The target is the XisI protein from an unclassified Limnothrix.

Target sequence: MAGDVNFRQAIQTVFQRYVGLARTDRGVELIAVCDGETGNYLLMNVGWSGRDRIHSVVVHLRAIGEQIRVEWNGTDTLIDDLIELGLREEDFVPASARSPLSAIAG

Starting nanobody (VHH), numbered sequentially along the chain: QVQLAETGGGLVQPGGARTLSCAASESIQLILKMGWYRQAPGKPRELVAEIGILGRTKYGDSLKGRFTISRDNAANTVNLQMNNLAPEDTALYYCNAEVLRVDGFESYWGQGTQVTVSS

Predicted complex (target, then binder):
Amino acid sequence: MAGDVNFRQAIQTVFQRYVGLARTDRGVELIAVCDGETGNYLLMNVGWSGRDRIHSVVVHLRAIGEQIRVEWNGTDTLIDDLIELGLREEDFVPASARSPLSAIAG
Amino acid sequence: QVQLAETGGGLVQPGGARTLSCAASESIQLILKMGWYRQAPGKPRELVAEIGILGRTKYGDSLKGRFTISRDNAANTVNLQMNNLAPEDTALYYCNAEVLRVDGFESYWGQGTQVTVSS
């Protein structure tokens, strides 16, 4: 019985590390939106790049029961970083269950 | 545009040491992971070392203990200390960075720096 890592605490730790090291001097912020009440955790780019509006989701995770649904993952590093804080690969599920095309037809 | 500048390659005697350095260009939003890979002629590129944003390191299977990676987040620089070099370490060494930009996530590679271990 290893000590369980709280999903919220692990996610917040990684997100705050990303936000704390992100540069903000080019008109775009990386922000973390962490809502433990609904289990929604987002990293977003928000701002302006010159005249272009930047408003996009970088990461969206949802804590649902004993699992984390990966609604969107715009990085190759996020899940590895969470696992290094004590989460396990089996804690993560994809946003849409893989559905073979033949199964969808039914 | 992200550019990675590798330095530190060259000719070294067996048993010798080298420090490779890699600096990322300005205009980087966030570097999430940096590392070194190597490729000898006719061989696939293989991981040498990587270091993540939390400071955790990973090394190629036969390299731990001889090689040490470190990262300076403020300078966007990663260094690879290589000790006790042997002829089988001869390869082109590439810097790699996994970067979050304002318009997406991208992987960048340097041009490589040659390390040659000769008798």
């Amino acid at each position: 019985m290893a000590g369980d890592v709280n999903f919220r605490q692990a996610i917040q730790t990684v997100f705050q590390r990303y936000v704390g090291l992100a540069r903000t001097d080019r008109g775009v912020e990386l922000i973390a939106v962490c809502d433990g009440e609904t289990g929604n955790y987002l990293l977003m780019n928000v701002g302006w790049s010159g005249r272009d509006r930047i408003h996009s989701v970088v990461v969206h995770l949802r804590a649902i029961g004993e699992q984390i649904r990966v609604e969107w993952n715009g990085t190759d590093t996020l899940i590895d970083d969470l696992i290094e804080l004590g989460l396990r690969e089996e804690d993560f599920v994809p946003a849409s269950a893989r559905s073979p095309l033949s199964a969808i037809a039914g | 545009q992200v550019q990675l500048a590798e330095t530190g390659g060259g000719l070294v005697q067996p048993g010798g040491a080298r420090t490779l350095s890699c600096a990322a260009s300005e205009s980087i939003q966030l570097i999430l992971k940096m590392g070194w890979y190597r490729q000898a002629p006719g061989k696939p590129r293989e991981l040498v070392a990587e270091i993540g944003i939390l400071g955790r390191t990973k090394y190629g299977d036969s390299l731990k203990g001889r090689f040490t990676i470190s990262r300076d987040n403020a300078a966007n620089t990663v260094n690879l200390q290589m000790n006790n070099l042997a002829p089988e370490d001869t390869a082109l060494y590439y810097c790699n960075a996994e970067v979050l930009r304002v318009d997406g996530f991208e992987s960048y590679w340097g041009q490589g720096t040659q390390v040659t271990v000769s008798s």

All structures and binding effects described here are computed predictions, and none is a measurement.

Binder Phe105, in CDR3, rests against target loop residues Thr75 and Asp76. What does Phe105Tyr do to the starting design?

The calculation finds little difference. Tyr105 keeps both contacts and adds target Gly74, so the shared aromatic ring probably matters more than the hydroxyl. The starting design remains the reference, the best design so far, against which each step is judged.

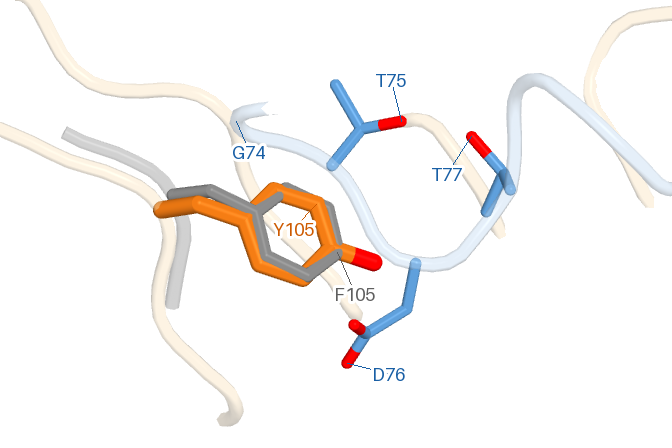
Phe105Tyr beside target Gly74 to Thr77, with the old side chain gray, the new one orange and target residues blue. Dashes in these pictures mark polar contacts in a single prediction; the text goes by what most predictions agree on, which may be fewer bonds.

In CDR1, binder Leu30 touches target Tyr18, Leu21 and Ala22, around the end of a helix. How does Leu30Ala fare?

It is expected to hurt, and leucine stays. The variant has no reliable binding pose, plausibly because a lone methyl group cannot cover this hydrophobic patch.

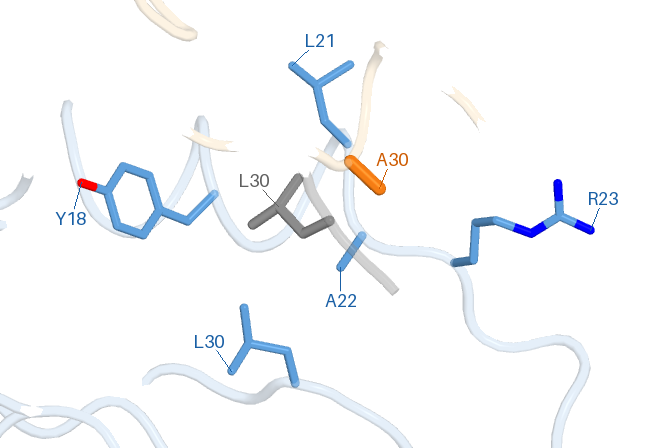
Leu30Ala, overlaid on the reference pose, near target Tyr18, Leu21 and Ala22.

What happens when Leu32Lys replaces the CDR1 leucine lying against target Tyr18, Thr75 and Thr77?

The calculation strongly disfavors it, so the reference is unchanged. The binder cannot be placed with confidence. A likely reason is the cost of stripping water from a charged amine among these uncharged side chains.

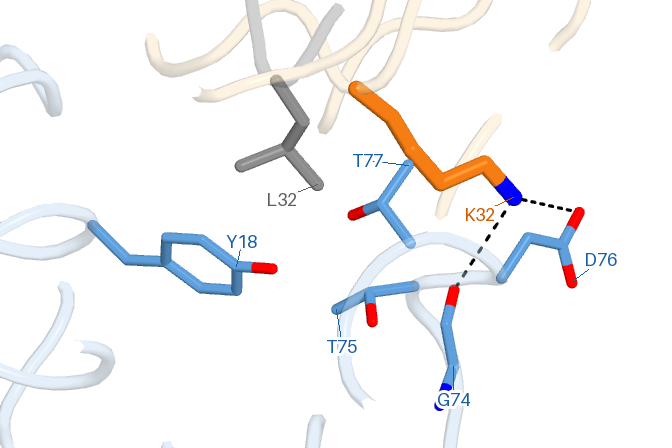
Leu32Lys with target Tyr18, Thr75 and Thr77.

Binder Leu100, in CDR3, meets the target's strand residues Leu30 and Val58. What is the effect of Leu100Phe?

This mutation is expected to hurt and is dropped. Phe100 keeps target Val58 but trades target Leu30 for Asn45 and Gly74. Elsewhere, binder Lys33 gains a salt bridge to target Asp76, while the binder loses a hydrogen bond to target Arg17 and packing with Thr77 and Leu85. The ring may shift the binder enough to loosen CDR1 and CDR2.

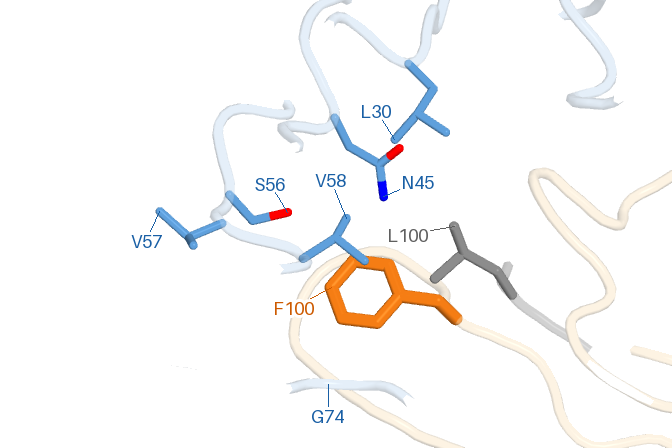
Leu100Phe among target Leu30, Asn45, Val58 and Gly74.

Further along CDR3, Val102 touches target strand residue Val28. How does Val102Arg compare?

It is favored by the calculation and becomes the reference. Arg102 hydrogen-bonds through its backbone to target Asn45 and Ser56, forms a salt bridge with Asp52 and lies against Ile54. Binder Gln29 gains a hydrogen bond to target Asn45, and binder Lys33 a salt bridge to target Asp76. Target Tyr18 now meets binder Leu54 instead of Leu30 and Leu32, and Leu32 also leaves target Thr77. A polar residue here may let the loop settle where its backbone can bond to the target's strands.

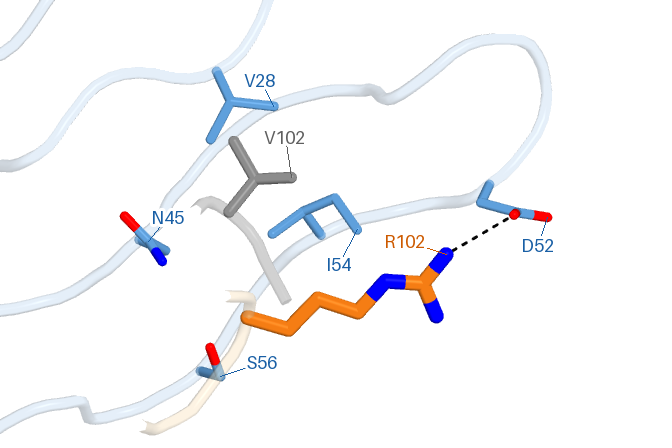
Val102Arg with target Val28, Asn45, Asp52, Ile54 and Ser56.

Binder Lys33, in CDR1, now has that salt bridge to target Asp76. What follows from Lys33Thr?

The mutation is expected to help and joins Arg102 in the reference. Thr33 hydrogen-bonds to the same aspartate. Binder Ile53 gains contact with target Thr77 and binder Glu98 with Asp76, although Arg102 loses its salt bridge. Perhaps the shorter side chain lets this target loop sit closer while still giving Asp76 a polar partner.

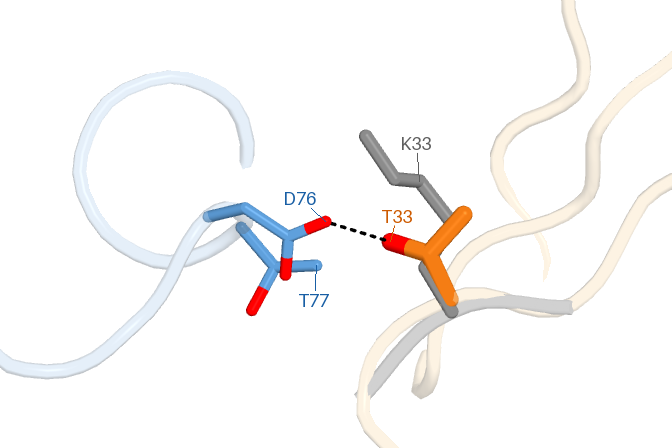
Lys33Thr beside target Asp76 and Thr77.

In CDR2, binder Leu54 lies against target helix residues Arg17, Tyr18 and Asp81. What does Leu54Lys do?

It is expected to hurt badly and is discarded. No dependable pose emerges. Lysine could in principle pair with Asp81, but it would also bring positive charge near Arg17 and replace a compact nonpolar group, which may cost more.

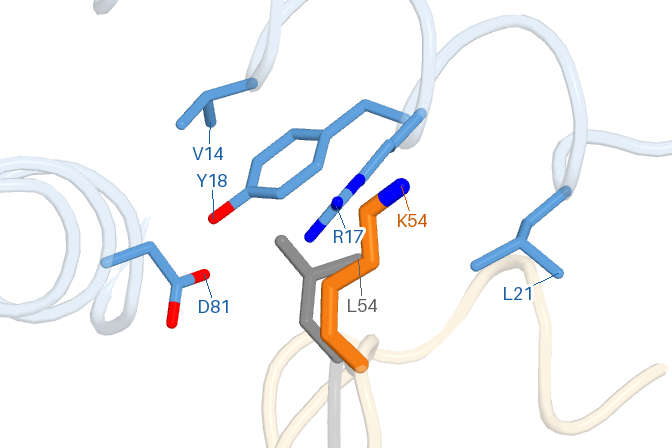
Leu54Lys, overlaid on the reference pose, near target Arg17, Tyr18 and Asp81.

Binder Arg102 touches target Ile54 and bonds through its backbone to Asn45 and Ser56. How does this CDR3 position respond to Arg102Asn?

The predicted effect is about neutral, so arginine stays. Asn102 retains only the backbone bond to Asn45, while binder Asp103 gains packing against target Trp72. This suggests that neither arginine's charge nor its length is essential to the advantage over valine.

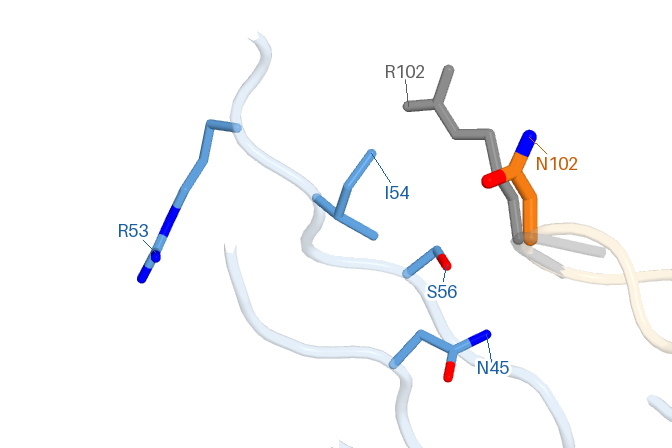
Arg102Asn with target Asn45, Ile54 and Ser56.

Back in CDR2, where Leu54 contacts target Arg17, Tyr18 and Asp81, what comes of Leu54Trp?

This step is strongly disfavored by the calculation, and leucine is retained. Trp54 keeps Arg17 and Asp81 and reaches target Val14 and Leu85, but leaves Tyr18. Binder Arg101 and Arg102 gain hydrogen bonds, whereas those from binder Thr33 to target Asp76 and from binder Asp103 to target Trp72 disappear. Target Thr77 meets binder Thr33 in place of Ile53. The bulky indole seems to fit only by disturbing the other loops.

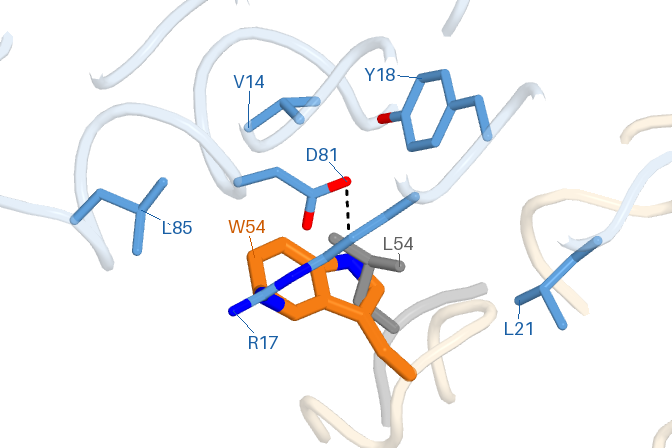
Leu54Trp among target Val14, Arg17, Tyr18, Asp81 and Leu85.

Binder Leu32 now touches only target Thr75. Where does the CDR1 mutation Leu32Gln lead?

It is expected to hurt greatly and is not kept. The model cannot settle on a pose. Since neutral glutamine fares poorly, as lysine does, the trouble probably lies in polarity and not just charge.

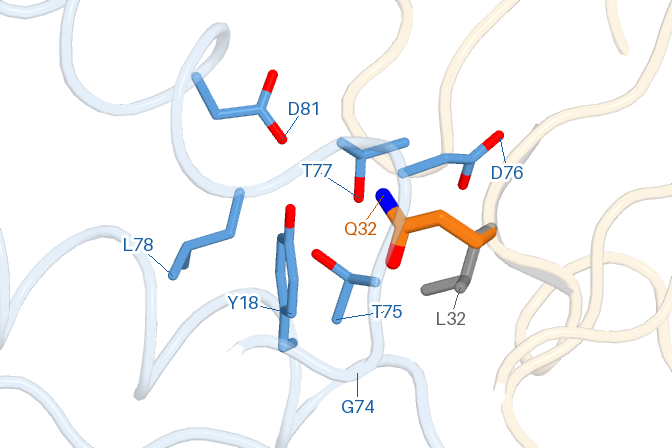
Leu32Gln, overlaid on the reference pose, near target Tyr18, Thr75 and Thr77.

And if Leu32Phe replaces that same leucine beside target Thr75?

The calculation favors it, and Phe32 enters the reference alongside Thr33 and Arg102. The ring keeps Thr75 and also reaches target Tyr18. A larger nonpolar side chain apparently spans the gap between the target's loop and helix, with the tyrosine as an aromatic partner.

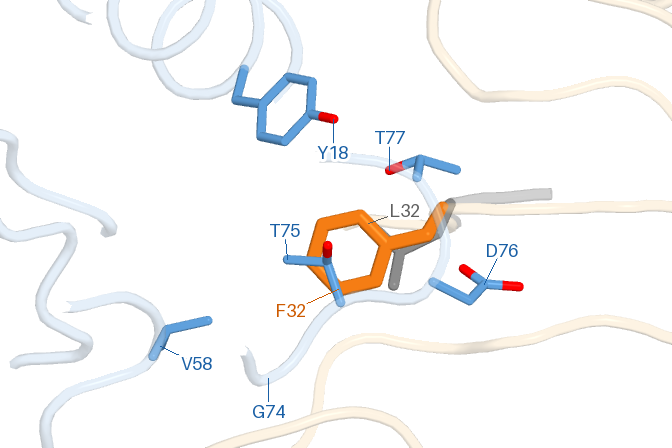
Leu32Phe with target Tyr18 and Gly74 to Thr77.

Binder Gln29, in CDR1, makes a backbone-to-backbone hydrogen bond with target Arg23, while its side chain bonds to target Asn45 and the Val28 backbone. What does Gln29Tyr bring?

It is heavily disfavored by the calculation, which yields no trustworthy pose, and glutamine stays. An amide can donate and accept hydrogen bonds through separate atoms, and a rigid phenol probably cannot reproduce that arrangement in the same space.

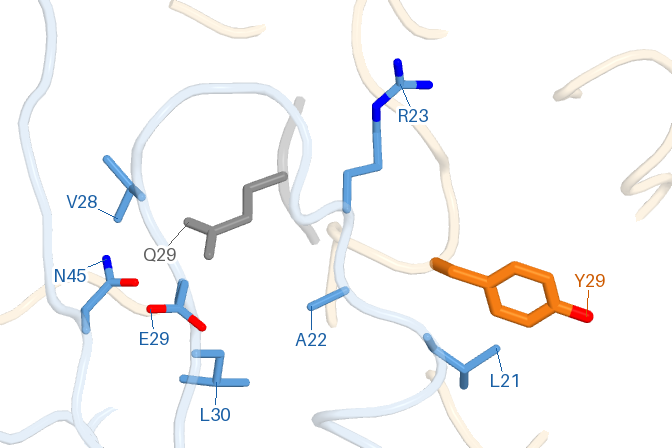
Gln29Tyr, overlaid on the reference pose, near target Arg23, Val28 and Asn45.

In CDR3, the backbone of Asp103 hydrogen-bonds to target strand residue Trp72. How does Asp103Asn turn out?

The mutation is expected to hurt severely and is set aside. Asn103 has no consistent target contact. Binder Leu100 gains target Gly74, but the backbone bonds from binder Gln29 to target Arg23 and from binder Arg102 to target Ser56 are lost, as is the contact of binder Ile53 with target Thr77. Aspartate may help shape CDR3, though the contacts do not explain why its side chain matters so much.

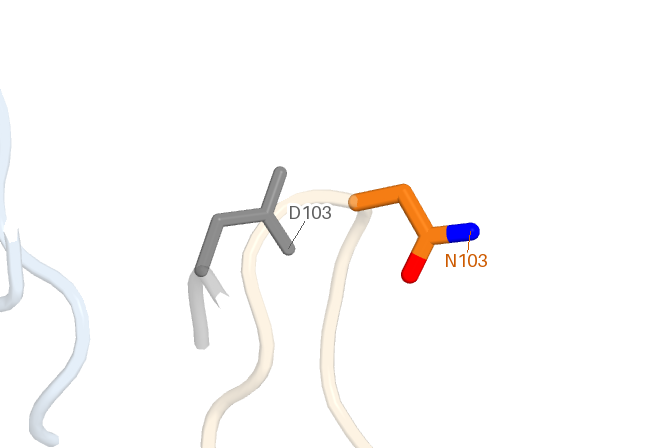
Asp103Asn, with the reference binder overlaid on the new pose and no target residue near enough to draw.

Its CDR3 neighbor Gly104 only grazes target Gly74. What is the result of Gly104Leu?

The calculation disfavors this step, leaving the reference as it is. Leu104 finds no lasting partner, and binder Arg102, Asp103 and Phe105 lose their backbone bonds to target Ser56, Trp72 and Gly74, respectively. Glycine likely permits a loop shape that lines up those bonds.

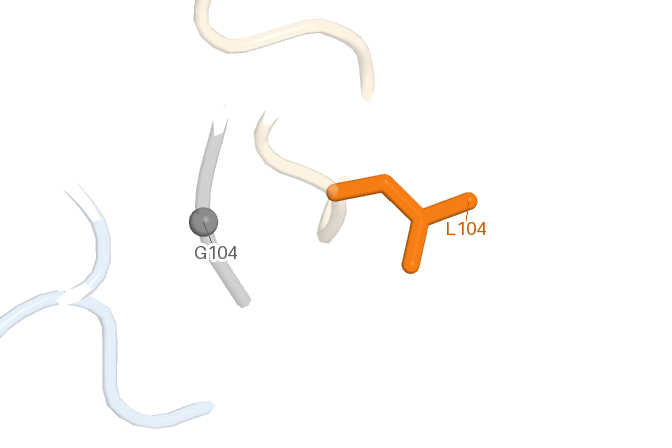
Gly104Leu, with the reference binder overlaid on the new pose and no target residue within drawing range.

Binder Ile53, in CDR2, nestles against target Tyr18, Leu21 and Thr77. What does Ile53Leu do?

It is expected neither to help nor to hurt appreciably, so isoleucine remains. Leu53 touches the same residues, suggesting that the site accepts either branching pattern at this size.

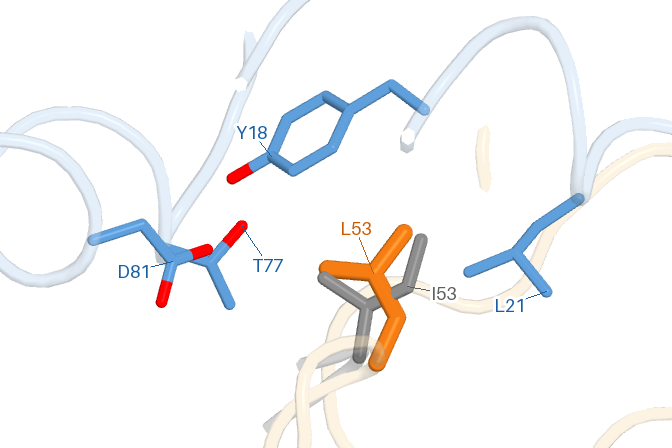
Ile53Leu with target Tyr18, Leu21 and Thr77.

In CDR1, binder Leu30 now contacts target Leu21 and Ala22. How does Leu30Tyr compare with the reference?

The calculation strongly disfavors it, and it is dropped. No convincing pose is found. With alanine also disfavored, the site seems to suit a medium-sized nonpolar group, and tyrosine may be too bulky or too polar.

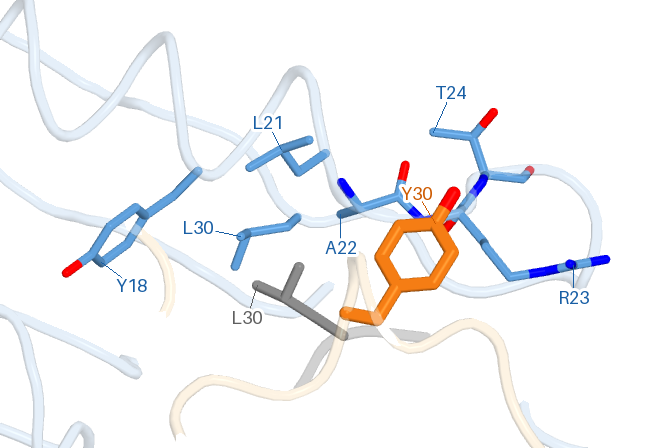
Leu30Tyr, overlaid on the reference pose, near target Tyr18, Leu21 and Ala22.

What about Asp103Leu, at the CDR3 position whose backbone bonds to target Trp72?

This is expected to hurt a great deal, so aspartate is kept. Leu103 merely brushes Trp72. Binder Glu26 gains salt bridges to target Arg23 and Arg26, and binder Leu30 regains target Tyr18. However, binder Gln29 loses its bonds to target Arg23 and Asn45, and binder Ile53 leaves target Thr77. Both replacements of Asp103 disturb distant contacts, which suggests that the carboxylate helps set the overall binding geometry.

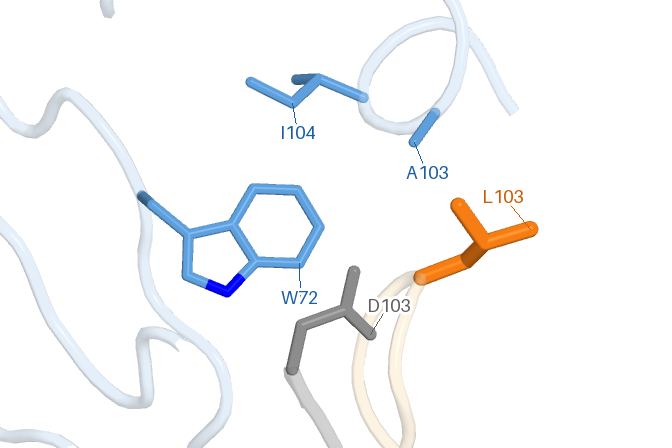
Asp103Leu, with the reference binder overlaid on the new pose, near target Trp72, Ala103 and Ile104.

With Ile53 of CDR2 against target Tyr18, Leu21 and Thr77, what effect does Ile53Phe have?

It is sharply disfavored by the calculation, and the reference stands. The binder's placement becomes uncertain. Because leucine is tolerated here, the likely problem is the ring's size and shape.

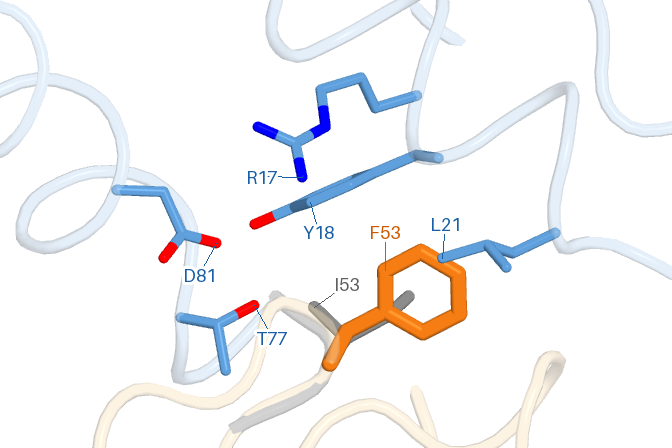
Ile53Phe, overlaid on the reference pose, near target Tyr18, Leu21 and Thr77.

The best design overall carries Leu32Phe, Lys33Thr and Val102Arg, and the calculation favors it over the start by a wide margin, with a confidently predicted interface.

Final sequence: QVQLAETGGGLVQPGGARTLSCAASESIQLIFTMGWYRQAPGKPRELVAEIGILGRTKYGDSLKGRFTISRDNAANTVNLQMNNLAPEDTALYYCNAEVLRRDGFESYWGQGTQVTVSS

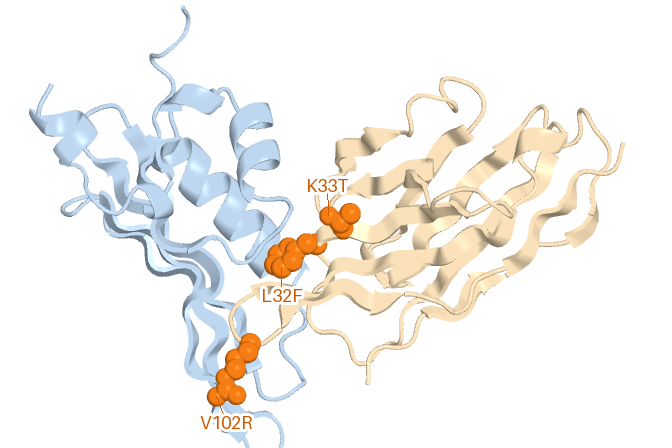
The final complex, with the target pale blue, the binder pale orange and the side chains from Leu32Phe, Lys33Thr and Val102Arg as orange spheres.

Against this target, the predictions favor well-sized nonpolar side chains around the helix bearing Tyr18 and Leu21. On the binder, that means leucine at 30 and 54, isoleucine or leucine at 53, and phenylalanine at 32. Leucine is also preferred to phenylalanine at binder position 100, against target Val58, while either phenylalanine or tyrosine serves at 105, along the target loop from Gly74 to Asp76.

Around that packing, they favor hydrogen bonds: from binder Gln29 to target Arg23, Val28 and Asn45, from a short polar Thr33 to target Asp76, and from the CDR3 backbone to target Ser56, Trp72 and Gly74. That binder loop does best with a polar arginine or asparagine at 102, aspartate at 103 and glycine at 104.

The predictions argue against charged or polar side chains at binder position 32, lysine at 54, trimming 30 to alanine, and aromatic rings at 29, 30, 53, 54 or 100. They also favor leaving Asp103 and Gly104 alone, even though these residues make little direct contact with the target.